Fitting a nanobody to a helix and strand on a DUF4160 protein

A site that mixes exposed hydrocarbon with charged and polar groups poses a chemical problem: a binder has to cover the nonpolar parts without leaving the polar ones stripped of water and unpaired. The target here, a DUF4160 domain-containing protein from Alphaproteobacteria, presents such a surface where a helix, a strand and a loop meet. The binder is a nanobody (VHH) of 124 residues. All the structures and binding outcomes below come from computation, and none is measured.

Target sequence: MPTVLTIRNIRVAIYTNDHPPPHVHALKGNQAEARFKLNCPEGPVELWDHEGFRLSELNEISAAITDHLGDICRKWREIHG

Starting binder: QVQLQESGGGLVQAGGSLRLSCTVSGRAGNFIVSGWFRQAAGKGREFVAAMNWYKGTTYHTDSVKGRFTISKDSAKNTMYLQMNSLKPEDTAVYYCAHSLFAEISPDESRYLNWGQGTQVTVSS

Residues are numbered sequentially along each chain, not by an antibody scheme. In the starting model, the binder's CDR3 loop places Leu100 against target Leu47, Leu58 and Ser62, with a main-chain hydrogen bond to Leu47. From the same loop, Phe101 touches target Leu47, Ala102 target Glu46 and Leu112 target Leu55, while Asn113 hydrogen-bonds to target Asn59.

In CDR1, Arg27 rests on target Ala63 and forms a salt bridge with Asp67, Asn30 hydrogen-bonds to target Thr66, and Ile32 lies against target Pro44 and Glu46. Tyr54 of CDR2 also meets target Pro44, and framework Val2 touches target Asn59. Each step makes substitutions in the current lead, the best design so far, and is judged against it.

1. Where R27L/L100S is made, the binder's predicted affinity drops steeply. The variant cannot be placed reliably on the target, so its new contacts are unknown. Leucine cannot reproduce the salt bridge from Arg27 to target Asp67, and serine lacks the hydrocarbon that Leu100 lays against target Leu47 and Leu58. Either loss could matter, and this step does not separate them.

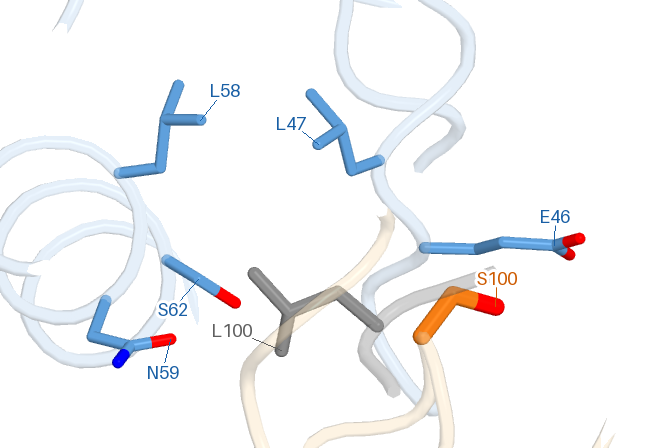
L100S near target Glu46, Leu47, Leu58, Asn59 and Ser62, with the old side chain in gray, the new one in orange and target residues in blue. Here and below, any dashes link polar atoms that lie close in one sampled model; some don't hold up in repeat predictions, and the text doesn't count them.

2. Carrying L100I, the binder is predicted to interact more weakly with the target than the current lead does. No dependable bound structure emerges. Isoleucine matches leucine in size and is similarly nonpolar, but it branches closer to the backbone, which suggests that the surface formed by target Leu47, Leu58 and Ser62 selects for shape.

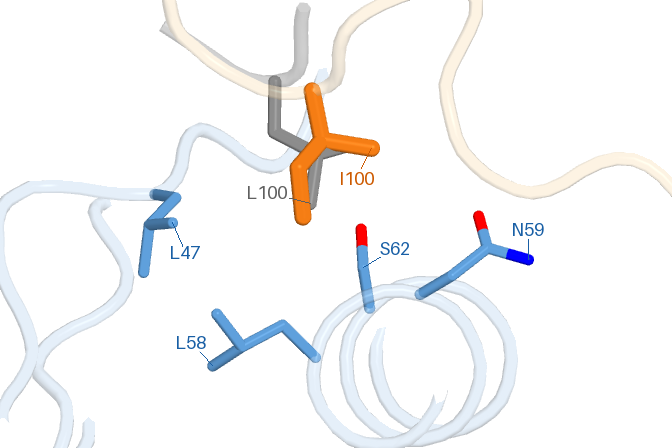
L100I beside target Leu47, Leu58, Asn59 and Ser62.

3. For Y54R, the model expects binding to fall. Binder Tyr54 lies against target Pro44, and aromatic rings commonly make good partners for the proline ring. A flexible, charged arginine may cover it less well, although the variant's placement is too uncertain to confirm this.

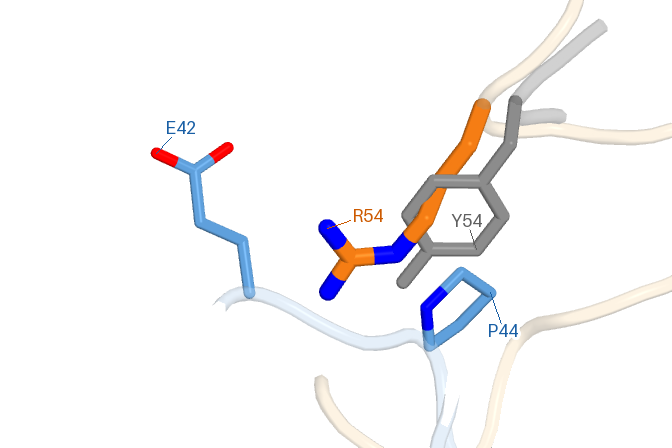
Y54R with target Glu42 and Pro44.

4. Compared with the current lead, I32E produces much looser predicted binding. Binder Ile32 sits against target Pro44 and Glu46, so glutamate would replace a nonpolar contact with a negative charge beside another acid. Repulsion and the cost of shedding water are plausible causes, but the model settles on no clear complex.

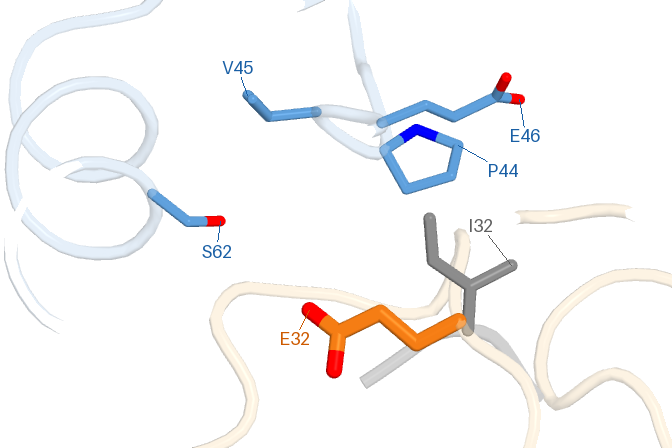
I32E overlaid on the earlier design's pose, with target Pro44, Val45, Glu46 and Ser62.

5. With Y54N/F101L, computed affinity falls sharply, and the starting design remains the current lead. The binder gives up two aromatic rings at once, one on target Pro44 and the other on target Leu47. The smaller replacements may cover these residues poorly, but there is no trustworthy geometry to inspect, and neither substitution can be blamed alone.

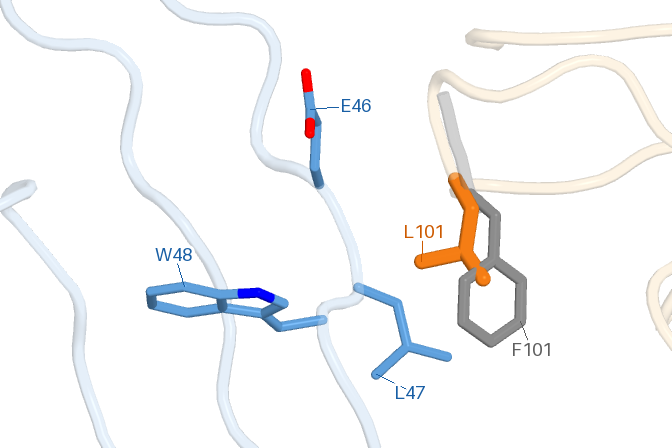
F101L overlaid on the earlier design's pose, with target Glu46, Leu47 and Trp48.

6. Carrying I32V/V33I, the binder forms a stronger modelled interaction than the current lead, and both substitutions are carried forward. Val32 keeps the contacts with target Pro44 and Glu46 using one carbon fewer, while residue 33 has no steady contact before or after. Binder Asn30 trades its hydrogen bond to target Thr66 for one to the backbone of Asn59 and now touches Ala63, and binder Val2 leaves target Asn59. CDR1 may have settled differently, though the credit belongs to the pair.

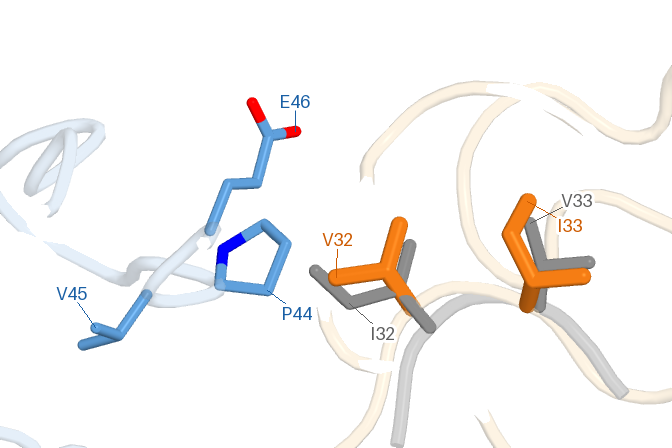
I32V/V33I with target Pro44, Val45 and Glu46.

7. For I33L, the model expects binding to hold, and the current lead keeps Ile33. Neither isomer engages the target consistently. The hydrogen bond from binder Asn30 to the backbone of target Asn59 disappears at no evident cost, which argues against that bond being the main source of the previous gain.

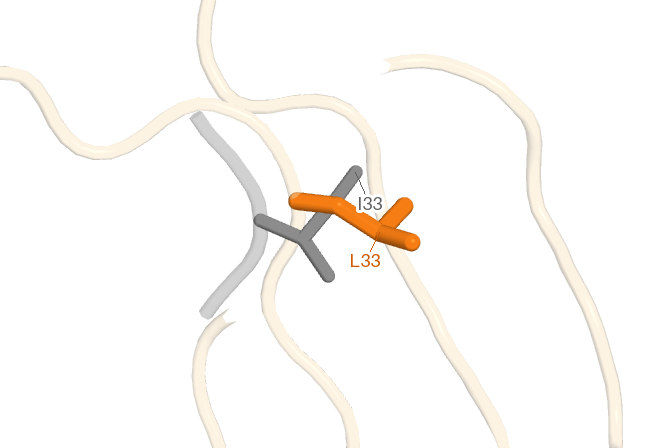
I33L, with no target residue near enough to draw.

8. Set against the current lead, F101E produces far looser binding in the model. Phe101 rests on target Leu47, a nonpolar side chain that offers a carboxylate nothing in exchange for its lost water. The variant has no reliable bound position, but this single substitution suggests that the ring is valuable, that an acid is unwelcome, or both.

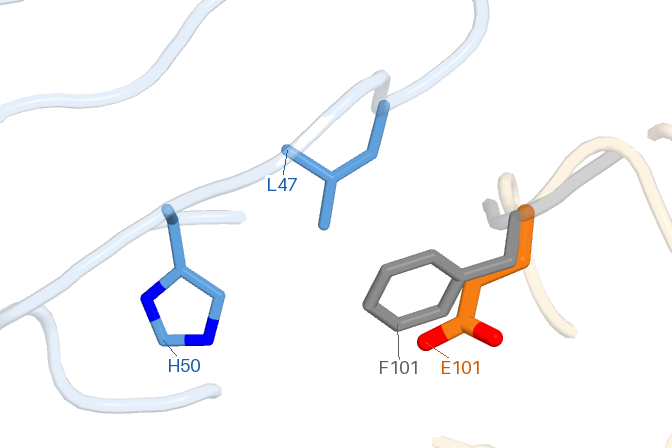
F101E overlaid on the earlier design's pose, with target Leu47 and His50.

9. Where V32T is made, predicted affinity plunges. Threonine has nearly the shape of valine, with a hydroxyl in place of one methyl group, so this is a fairly clean test of polarity. Its contacts cannot be assigned with confidence, but the inference is that the binder needs a nonpolar group where it meets target Pro44 and Glu46.

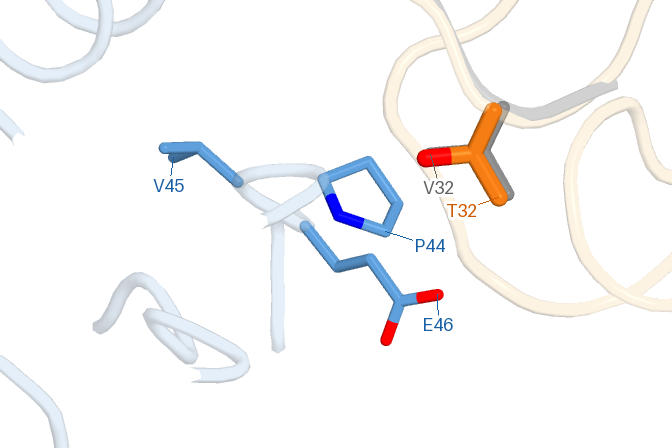
V32T beside target Pro44, Val45 and Glu46.

10. Carrying Y54L/A102N, the binder is expected to hold the target far more weakly than the current lead does. Leucine removes the aromatic ring from target Pro44, and asparagine puts a larger, polar group where Ala102 meets target Glu46. Lost ring contact and crowding are both possible, and the poorly defined complex cannot distinguish them.

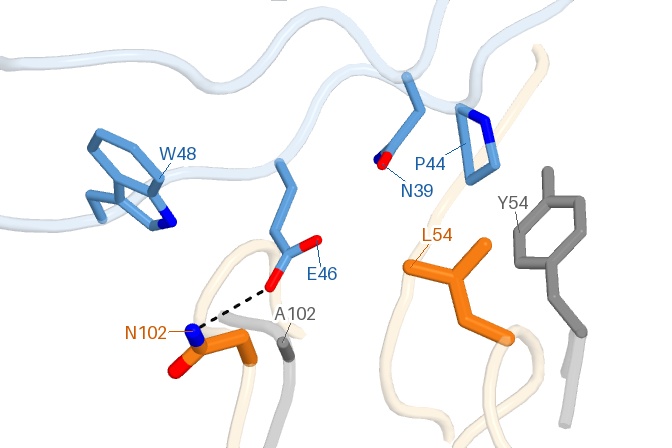
Y54L/A102N with target Asn39, Pro44, Glu46 and Trp48.

11. For F31E, the model expects binding to fall a long way. Binder Phe31 has no persistent contact with the target, and the variant yields no convincing complex, so contacts do not explain the result. The ring may support the shape of CDR1 from within, a role that a charged side chain would fill badly.

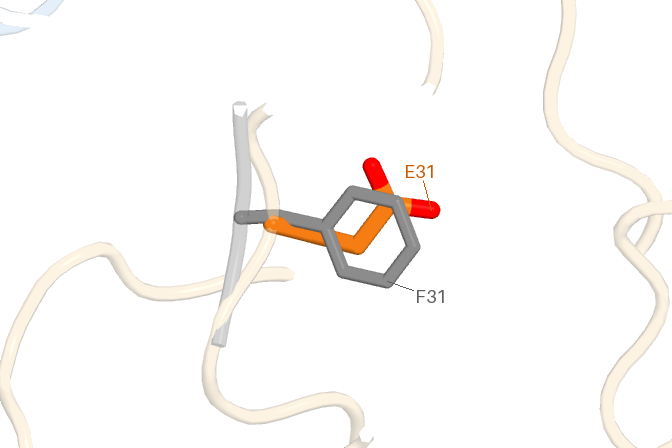
F31E, with no target residue within drawing range.

12. Compared with the current lead, R27Y/A102P produces roughly equivalent predicted binding, and the pair is not kept. Tyr27 lies on target Ala63 in place of the arginine's salt bridge to Asp67, while Pro102 touches target Glu46 as alanine does. The salt bridge appears replaceable, unless a gain from one substitution hides a loss from the other.

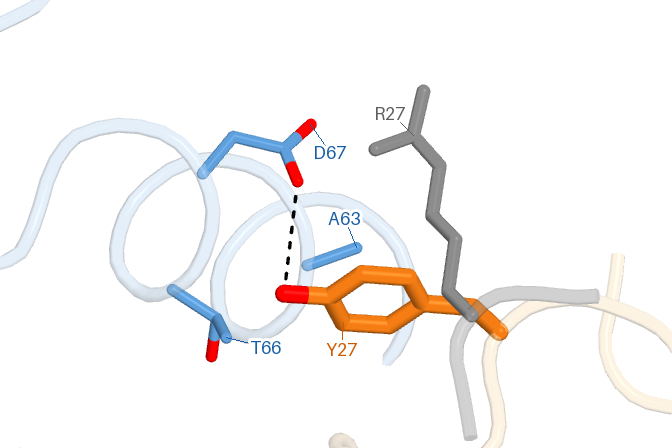
R27Y with target Ala63, Thr66 and Asp67.

13. Where A102G is made, computed affinity climbs, and the variant becomes the current lead. The alanine rests against target Glu46, whereas glycine only grazes it, and binder Asn30 loses its hydrogen bond to the backbone of target Asn59. No new contact accounts for the gain. Glycine may relieve crowding or allow CDR3 a more favorable backbone shape, although the tolerance of proline in step 12 suggests that flexibility is not required.

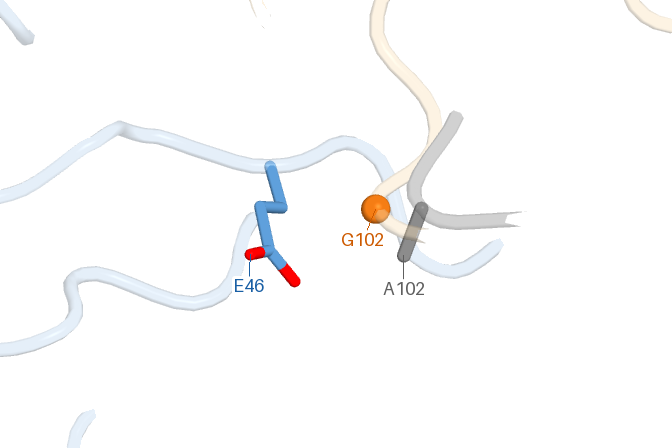
A102G beside target Glu46.

14. Carrying S34A, the binder is predicted to bind more strongly than the current lead, and the substitution is carried forward. Neither serine nor alanine makes a lasting contact with the target, so the effect is presumably indirect. Removing a hydroxyl may improve the nanobody's internal packing at the base of CDR1.

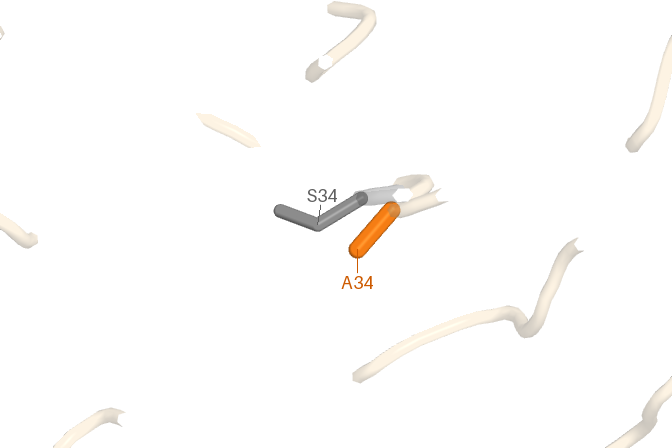
S34A, with no target residue close enough to show.

15. For R27G/Y54H, the model expects binding to stay about level, and the current lead is unchanged. Gly27 gives up the salt bridge to target Asp67 and makes no steady contact in its place, while His54 keeps a flat ring against target Pro44. Subject to the usual caution about pairs, the salt bridge again looks dispensable, and histidine seems able to stand in for tyrosine.

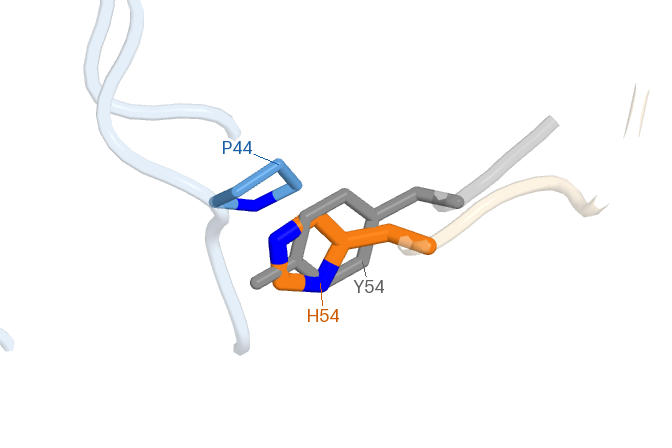
Y54H beside target Pro44.

16. Relative to the current lead, V32L produces much looser computed binding. Leu32 still touches target Pro44 and Glu46, and binder Arg27 even gains a contact with target Ala63, so the contacts alone do not explain the loss. Valine and isoleucine both branch at the first side-chain carbon, whereas leucine branches farther out and may fit the space poorly. Taken with the threonine result, this points to a need for both shape and nonpolar character.

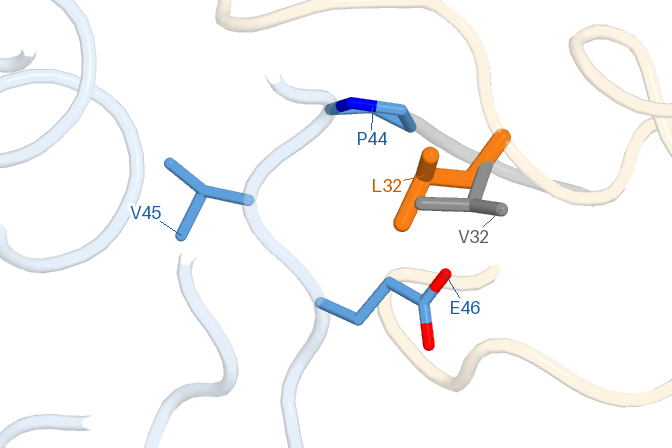
V32L with target Pro44, Val45 and Glu46.

17. Where Y54V is made, predicted affinity declines, and the current lead keeps Tyr54. Valine still reaches target Pro44, and binder Asn30 gains both packing and a hydrogen bond with target Ser62, yet these do not compensate. A small branched side chain probably covers the proline less well than a ring does, in keeping with the other variants at this position.

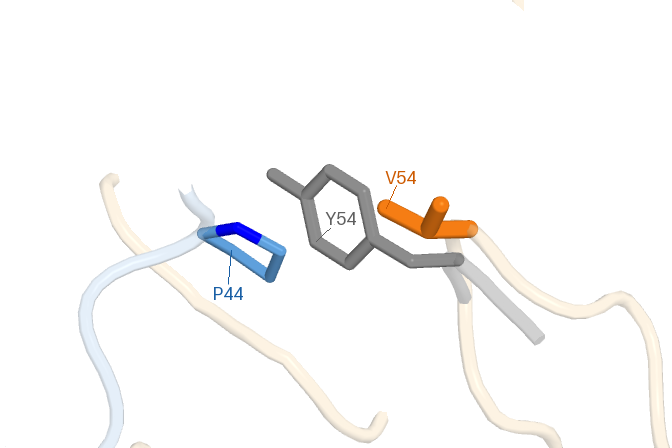
Y54V beside target Pro44.

The best design overall is the one from step 14, which carries I32V/V33I/S34A/A102G. Its predicted binding is far better than that of the starting design, and its interface is modelled with moderate confidence.

Final binder: QVQLQESGGGLVQAGGSLRLSCTVSGRAGNFVIAGWFRQAAGKGREFVAAMNWYKGTTYHTDSVKGRFTISKDSAKNTMYLQMNSLKPEDTAVYYCAHSLFGEISPDESRYLNWGQGTQVTVSS

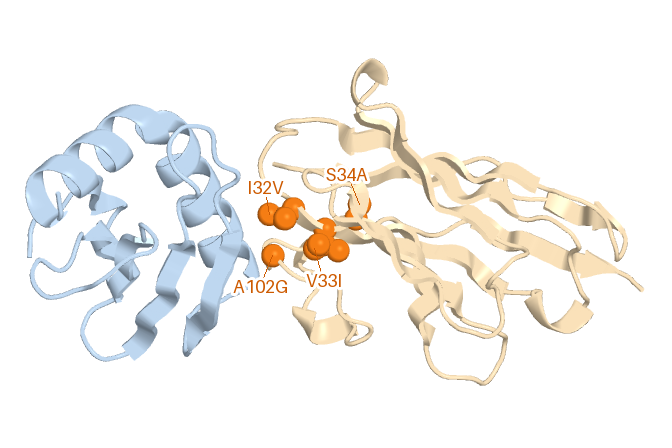
The final complex, with the target in pale blue, the binder in pale orange and side chains that differ from the start as orange spheres.

For this target, the predictions favor well-fitted nonpolar and aromatic contacts around Pro44, Leu47 and Leu58. Binder positions 32, 54, 100 and 101 appear to carry the interface. Position 32 does best with a compact, nonpolar side chain branched near the backbone, such as valine, and position 54 with an aromatic ring, tyrosine or possibly histidine. Leucine is favored at 100, where the backbone also bonds to target Leu47, and phenylalanine at 101. Binder Leu112 and Asn113 retain their contacts with the target helix, but their importance is untested.

Around this core, the predictions favor glycine at binder position 102, alanine at 34, phenylalanine at 31 and isoleucine or leucine at 33, while the salt bridge from position 27 seems optional. They disfavor glutamate at 31, 32 or 101, threonine or leucine at 32, isoleucine at 100 and loss of the ring at 54.